The problem at this site is how to cover the exposed nonpolar faces of several helices while accommodating the charged and polar side chains around them. The target is a phage tail assembly protein from an unclassified Brevundimonas, possibly just one domain of it, and the binder is a 74-residue minibinder. Every structure and binding outcome here is computed, not measured.

Target: MTDKTPTAVAVASSNITVVKDSDGRELHIKKLNTLEGAKLTRACGDAASNQPYMIYATLAASVRQIDDTPMQFPKSVDQVESLIGRLDDAGMEAVARWAESLAPQNQDDVWSAAKN

Starting binder: SPDPEEIVIPLKKQKVFILPFPGNPNLRFLGYRDEKGKLRLFAFSKDDVEEEDGALVIPALEDDKPVRIIIRPN

The predicted pose of the binder on its target:
Amino acid sequence: MTDKTPTAVAVASSNITVVKDSDGRELHIKKLNTLEGAKLTRACGDAASNQPYMIYATLAASVRQIDDTPMQFPKSVDQVESLIGRLDDAGMEAVARWAESLAPQNQDDVWSAAKN
Amino acid sequence: SPDPEEIVIPLKKQKVFILPFPGNPNLRFLGYRDEKGKLRLFAFSKDDVEEEDGALVIPALEDDKPVRIIIRPN
């Protein structure tokens, strides 16, 4: 049995990672939870059937702020693509490096992540 | 049209990461750094993954192109 109340508060307050992209911008990144993933899928509409597109959409939607500018969570495919375009190659690479840092690299975890 | 590019990733020497997509239980994405250090990203379904001779065999997509990724064990 777990006591979720203090842990949930602490987790919420520590979820933002700040990275710098190759253009010198600071990206404030927060992992999507399940509800945000579902909302993103809805925002992408028909494009969500394109699996590589969903990679770029997921990475872009993880960026919550660029320098001093907060980003709205995208609600349509046009907003998803606007965010991807604003991040450009430099921003998308930085978010991808952040995503890389989340994944364990040992063989058992790689096998489990691919199959399960 | 040519056969899909085949990418062999020996885990002894190279890193790969695989992450689930939040809210889509079958979608996976895989990141691989090539010899130039560039991160390449691939999408695949966990249902398409096979294991041959101790290696994972992953039919995947890089943008609009099919690829075949082979991950060799340690």

Each step mutates the reference, meaning the best design so far. Mutations carry forward only if predicted binding improves.

## Step 1: F17L

Binder F17, on strand 2, rests against target A99, E100 and A103. By the model's reckoning, F17L binds more weakly than the reference. Leucine keeps A99 and E100 but loses A103, so the ring's reach probably matters.

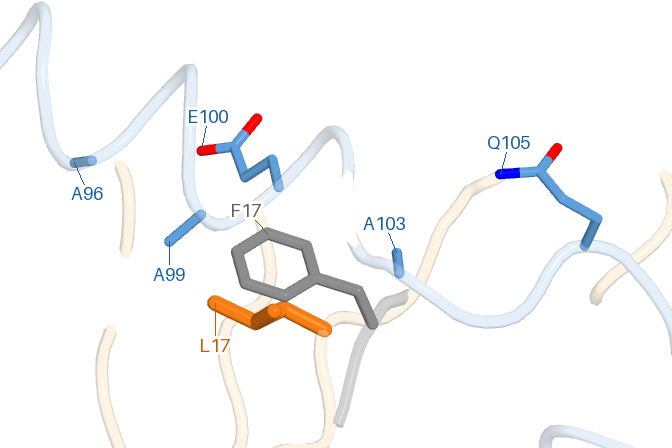
F17L near target A99, E100 and A103, with the old side chain gray, the new one orange and target residues blue. The close-ups each come from a single predicted structure, whose polar contacts are dashed; a bond that most other predictions lack is treated as absent in the text.

## Step 2: L19D and V49A

Binder L19 lies against target A99, while the binder's loop residue V49 grazes target A114 and K115. Predicted binding trails the reference by a wide margin. D19 trades A99 for a salt bridge to target K31, and A49 remains peripheral. Desolvating a carboxylate may cost more than the bridge repays, though neither mutation is isolated.

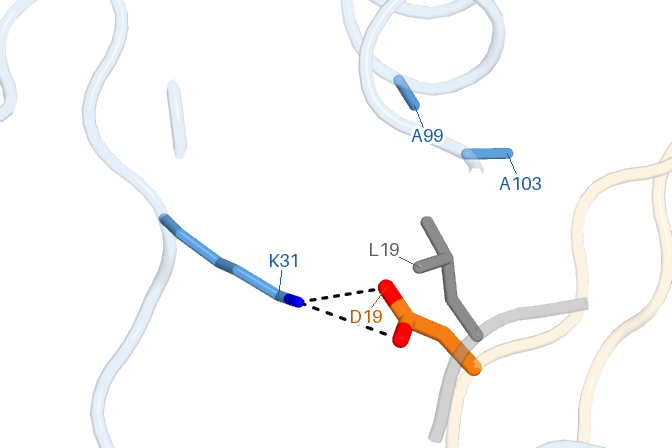
L19D beside target K31, A99 and A103.

## Step 3: I18L

On strand 2, binder I18 covers target A113 and A114. The computed call for I18L is that binding goes down. Leucine keeps both and adds target V110, so the contacts don't explain the loss.

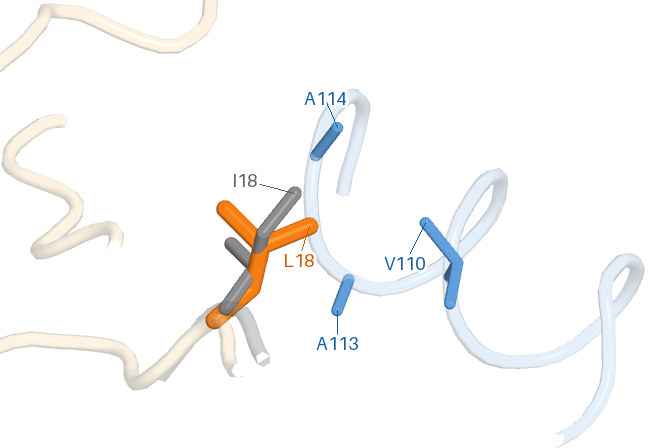
I18L with target V110, A113 and A114.

## Step 4: L56F

Binder L56, on strand 6, nestles against target W111 and K115. L56F brings a large loss in predicted affinity. The model cannot place this variant reliably, so overcrowding by the larger ring is only a guess.

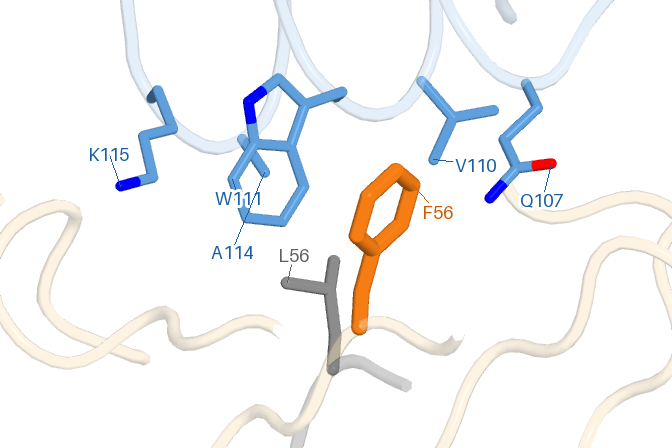
L56F near target W111, A114 and K115.

## Step 5: I18F and P73R

Binder I18 contacts target A113 and A114, and P73, in the binder's tail, touches target W111. With both mutations, modelled binding comes out about equal to the reference. F18 adds target V110, while R73 keeps W111, hydrogen-bonds to target Q107 and pairs with target D108. Losses elsewhere, including binder R28's hydrogen bond to target A113, may offset these gains.

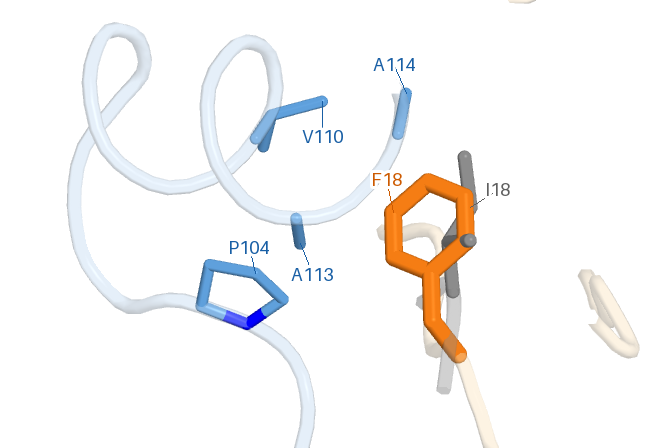
I18F among target P104, V110, A113 and A114.

## Step 6: D63I

Binder D63 sits in a loop, just brushing target P52 and Y56. By the model's reckoning, D63I is the stronger binder, and it becomes the reference. Isoleucine settles against target P52 and Y53. Those rings likely suit a hydrocarbon neighbour better than a carboxylate, which needs to stay solvated.

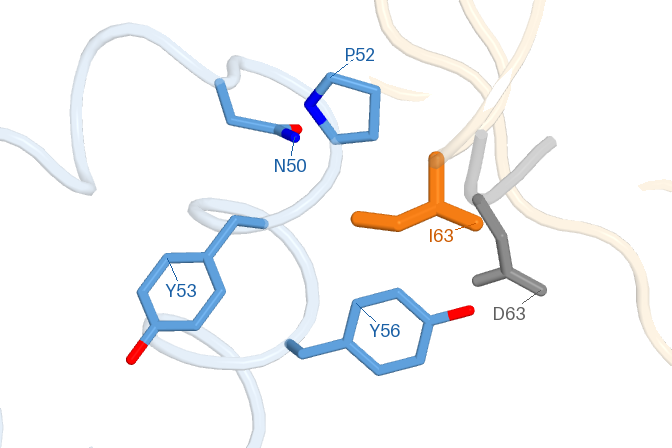
D63I beside target P52, Y53 and Y56.

## Step 7: F21Y and R33F

Binder F21, in a loop, touches target M54. On strand 3, binder R33 forms salt bridges with target E93 and E100, close to the like-charged R97. Predicted binding resembles that of the reference. Y21 hydrogen-bonds to the target's Q51 backbone and adds I55, while F33 lies against target A96 and R97. The new contacts and relieved repulsion may balance the lost bridges.

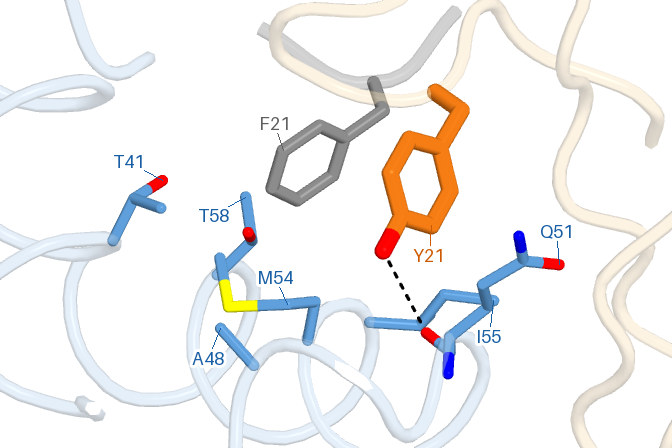
F21Y with target Q51, M54 and I55.

## Step 8: F29V

Binder F29, on strand 3, leans on target I55. The model's call for F29V is that binding stays flat. Valine still reaches I55, suggesting the ring is dispensable in this background.

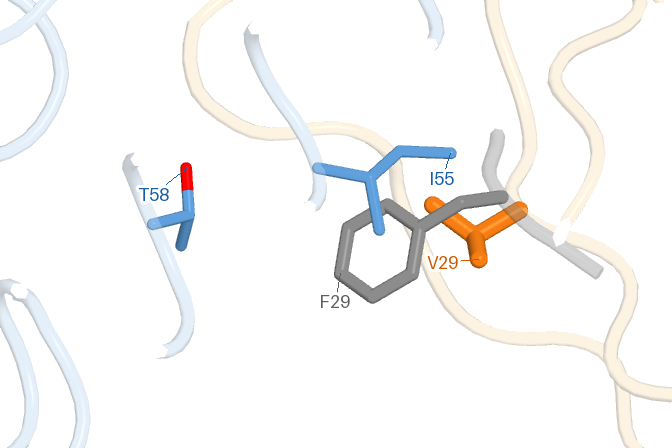
F29V next to target I55 and T58.

## Step 9: A43L and I63A

Binder A43, on strand 4, fits against target Q51 and P52, and binder I63 covers target P52 and Y53. The pair gives a steep drop in predicted affinity. L43 retains only Q51, and A63 scarcely reaches P52. Crowding at 43, lost coverage at 63, or both could be responsible.

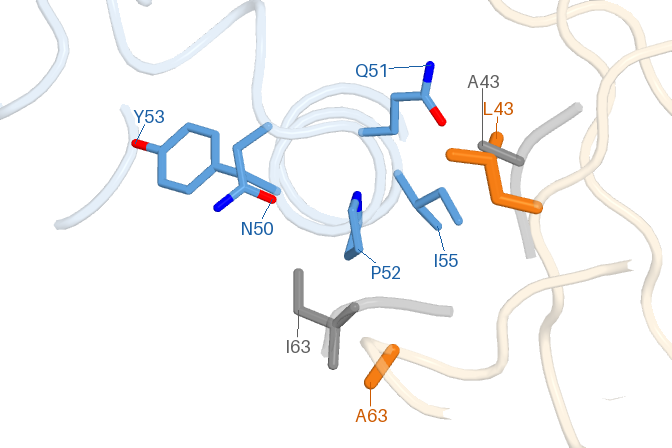
I63A and A43L around target Q51, P52 and Y53.

## Step 10: A43G

This mutation removes the binder methyl group facing target Q51 and P52. With A43G, computed binding comes out far weaker than the reference. Glycine only skims target Q51 and I55, and binder I63 loses target Y53. The methyl probably fills a snug space, and glycine may also loosen the strand.

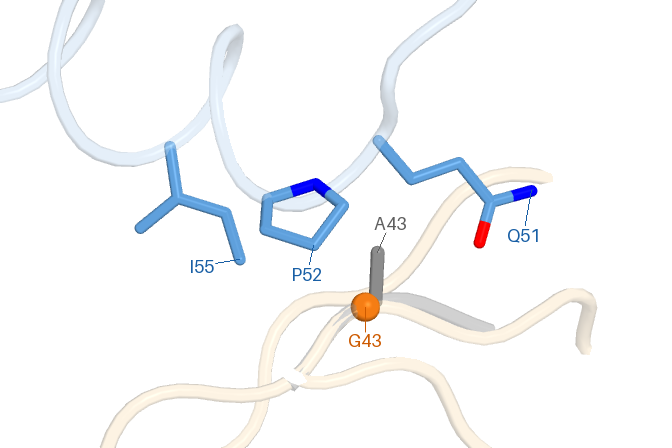
A43G facing target Q51, P52 and I55.

## Step 11: L11E

In the reference, the binder's loop residue L11 contacts target Q107, V110 and W111. The model reckons L11E a weaker binder. Glutamate loses V110 and gains no salt bridge, so it likely brings an uncompensated charge to a largely nonpolar patch.

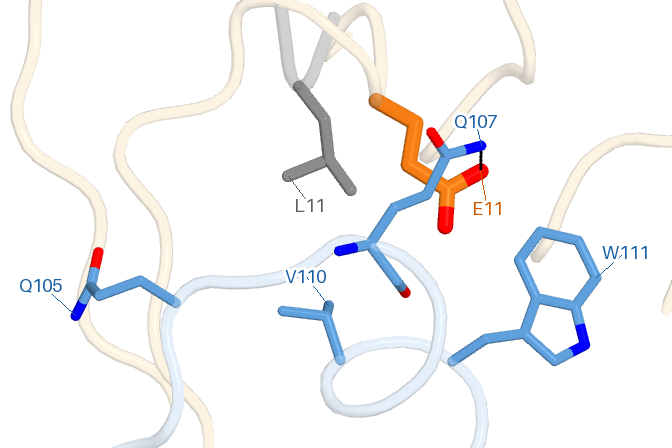
L11E by target Q107, V110 and W111.

## Step 12: F29L and P73A

Binder F29 meets target I55, while binder P73 now only grazes target Q107 and W111. Predicted binding falls far behind the reference. L29 keeps I55, A73 touches Q107, and binder I71 loses W111. Since V29 is tolerated, a looser tail is a tempting explanation, but position 73 also gives up proline in step 5 without a net loss. The cause remains unclear.

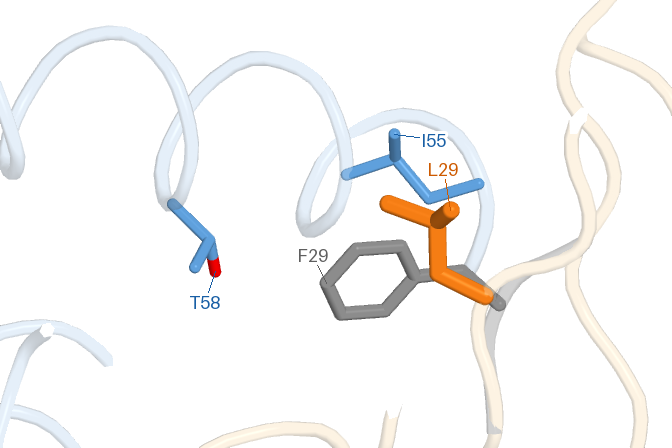
F29L alongside target I55 and T58.

## Step 13: F21M and L41P

Binder F21 touches target M54, and binder L41, on strand 4, lies across target I55 and Y56. The computed call is that binding goes up, so this becomes the reference. M21 spans M54 and I55, and P41 keeps both of leucine's partners. Binder F29 also gains target L59, and binder I63 gains Y56. Smaller side chains may let the sheet sit closer, though neither mutation can be credited alone.

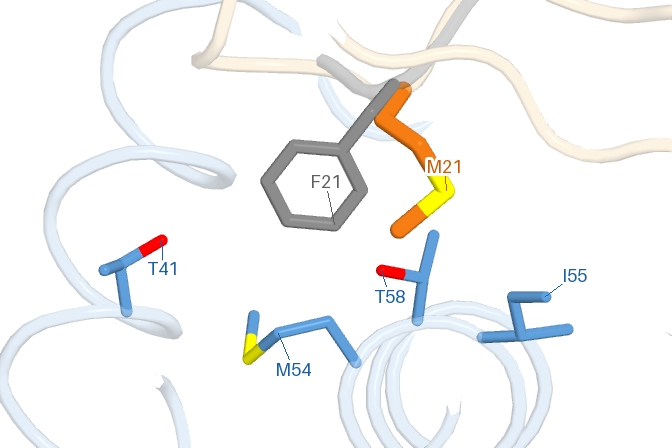
F21M against target M54, I55 and T58.

## Step 14: R33I and K46F

Binder R33 bridges target E93 and E100, and the binder's loop residue K46 lies along target K115 and N116. Predicted affinity suffers a large loss. No trustworthy complex emerges, so there are no new contacts to read. Both mutations put hydrophobes beside polar groups, but F33 is tolerated in step 7, so lost bridges alone may not explain it.

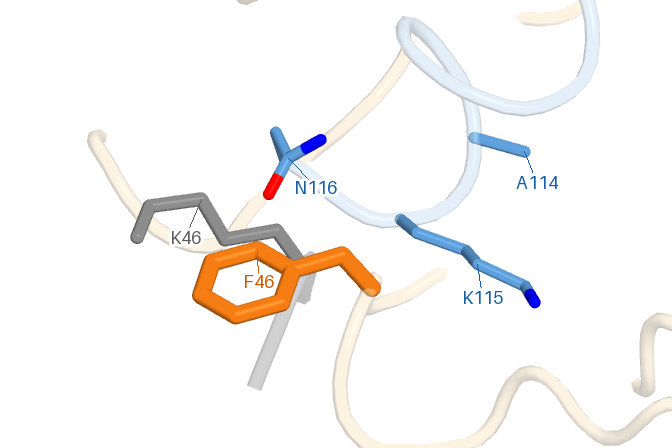
K46F near target A114, K115 and N116.

## Step 15: M21F and P41F

Binder M21 covers target M54 and I55, and binder P41 covers target I55 and Y56. With both changed to phenylalanine, modelled binding comes out weaker than the reference. All these contacts survive, and F41 adds target L59 and A96, though binder N74 loses its hydrogen bond to target Q107. Two rigid rings may fit less comfortably despite touching more.

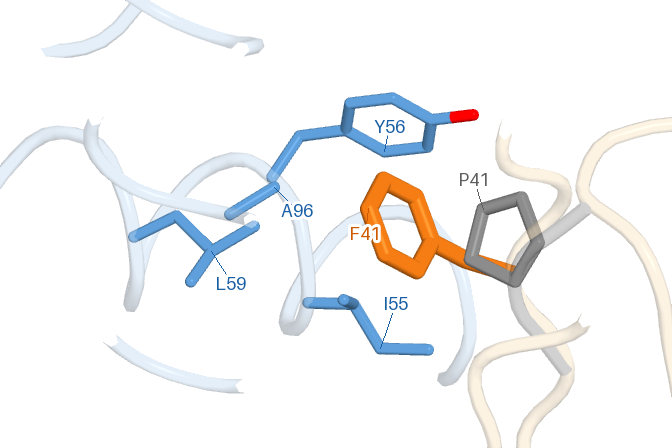
P41F with target I55, Y56, L59 and A96.

## Step 16: R33D and E62D

Binder R33 pairs with target E93 and E100, while binder E62, on strand 6, has only marginal contact with target P52. By the model's reckoning, this variant binds far more weakly than the reference. D33 pairs with target R97 but abandons both glutamate bridges and brings its negative charge near E100. D62 stays marginal, so the charge reversal is the likelier cause, although it isn't isolated.

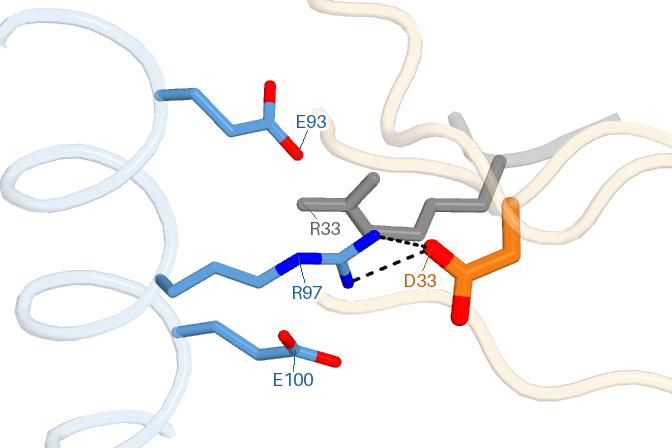
R33D among target E93, R97 and E100.

## What this target wants

The best design comes from step 13 and carries F21M, L41P and D63I. Its modelled complex is confident, and its predicted binding is far better than the starting binder's.

Final binder: SPDPEEIVIPLKKQKVFILPMPGNPNLRFLGYRDEKGKLRPFAFSKDDVEEEDGALVIPALEIDKPVRIIIRPN

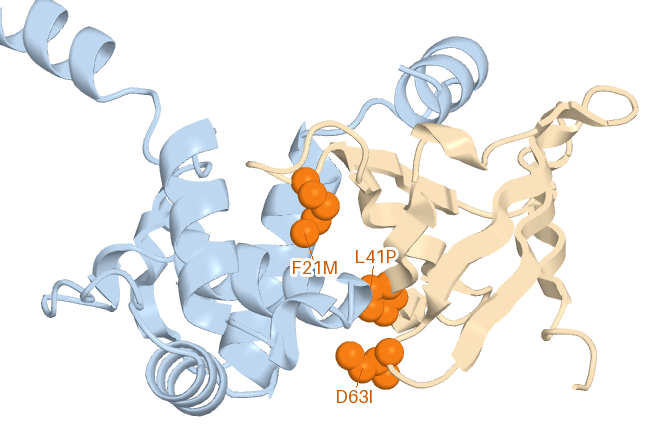
The whole final complex, with the target pale blue, the binder pale orange and side chains that differ from the start as orange spheres.

Along the target helix from Q51 to L59, the predictions favor closely fitted nonpolar binder residues: isoleucine at 63, alanine at 43, and methionine at 21 together with proline at 41. Binder position 29 accepts phenylalanine or valine.

Around target A99 and A103, they favor binder F17 and, less certainly, L19. For the target helix bearing V110, W111 and A114, they favor keeping binder L11, I18 and L56. Arginine at binder 33 suits target E93 and E100, although phenylalanine is tolerated alongside Y21. Binder R28 and E51 provide polar contacts to the target's C-terminal end, but neither is tested.

The predictions argue against carboxylates beside nonpolar patches, glycine at binder 43, phenylalanine at 56 and probably a negative charge at 33. They also warn against trusting added contacts, since several variants gain partners without gaining predicted affinity.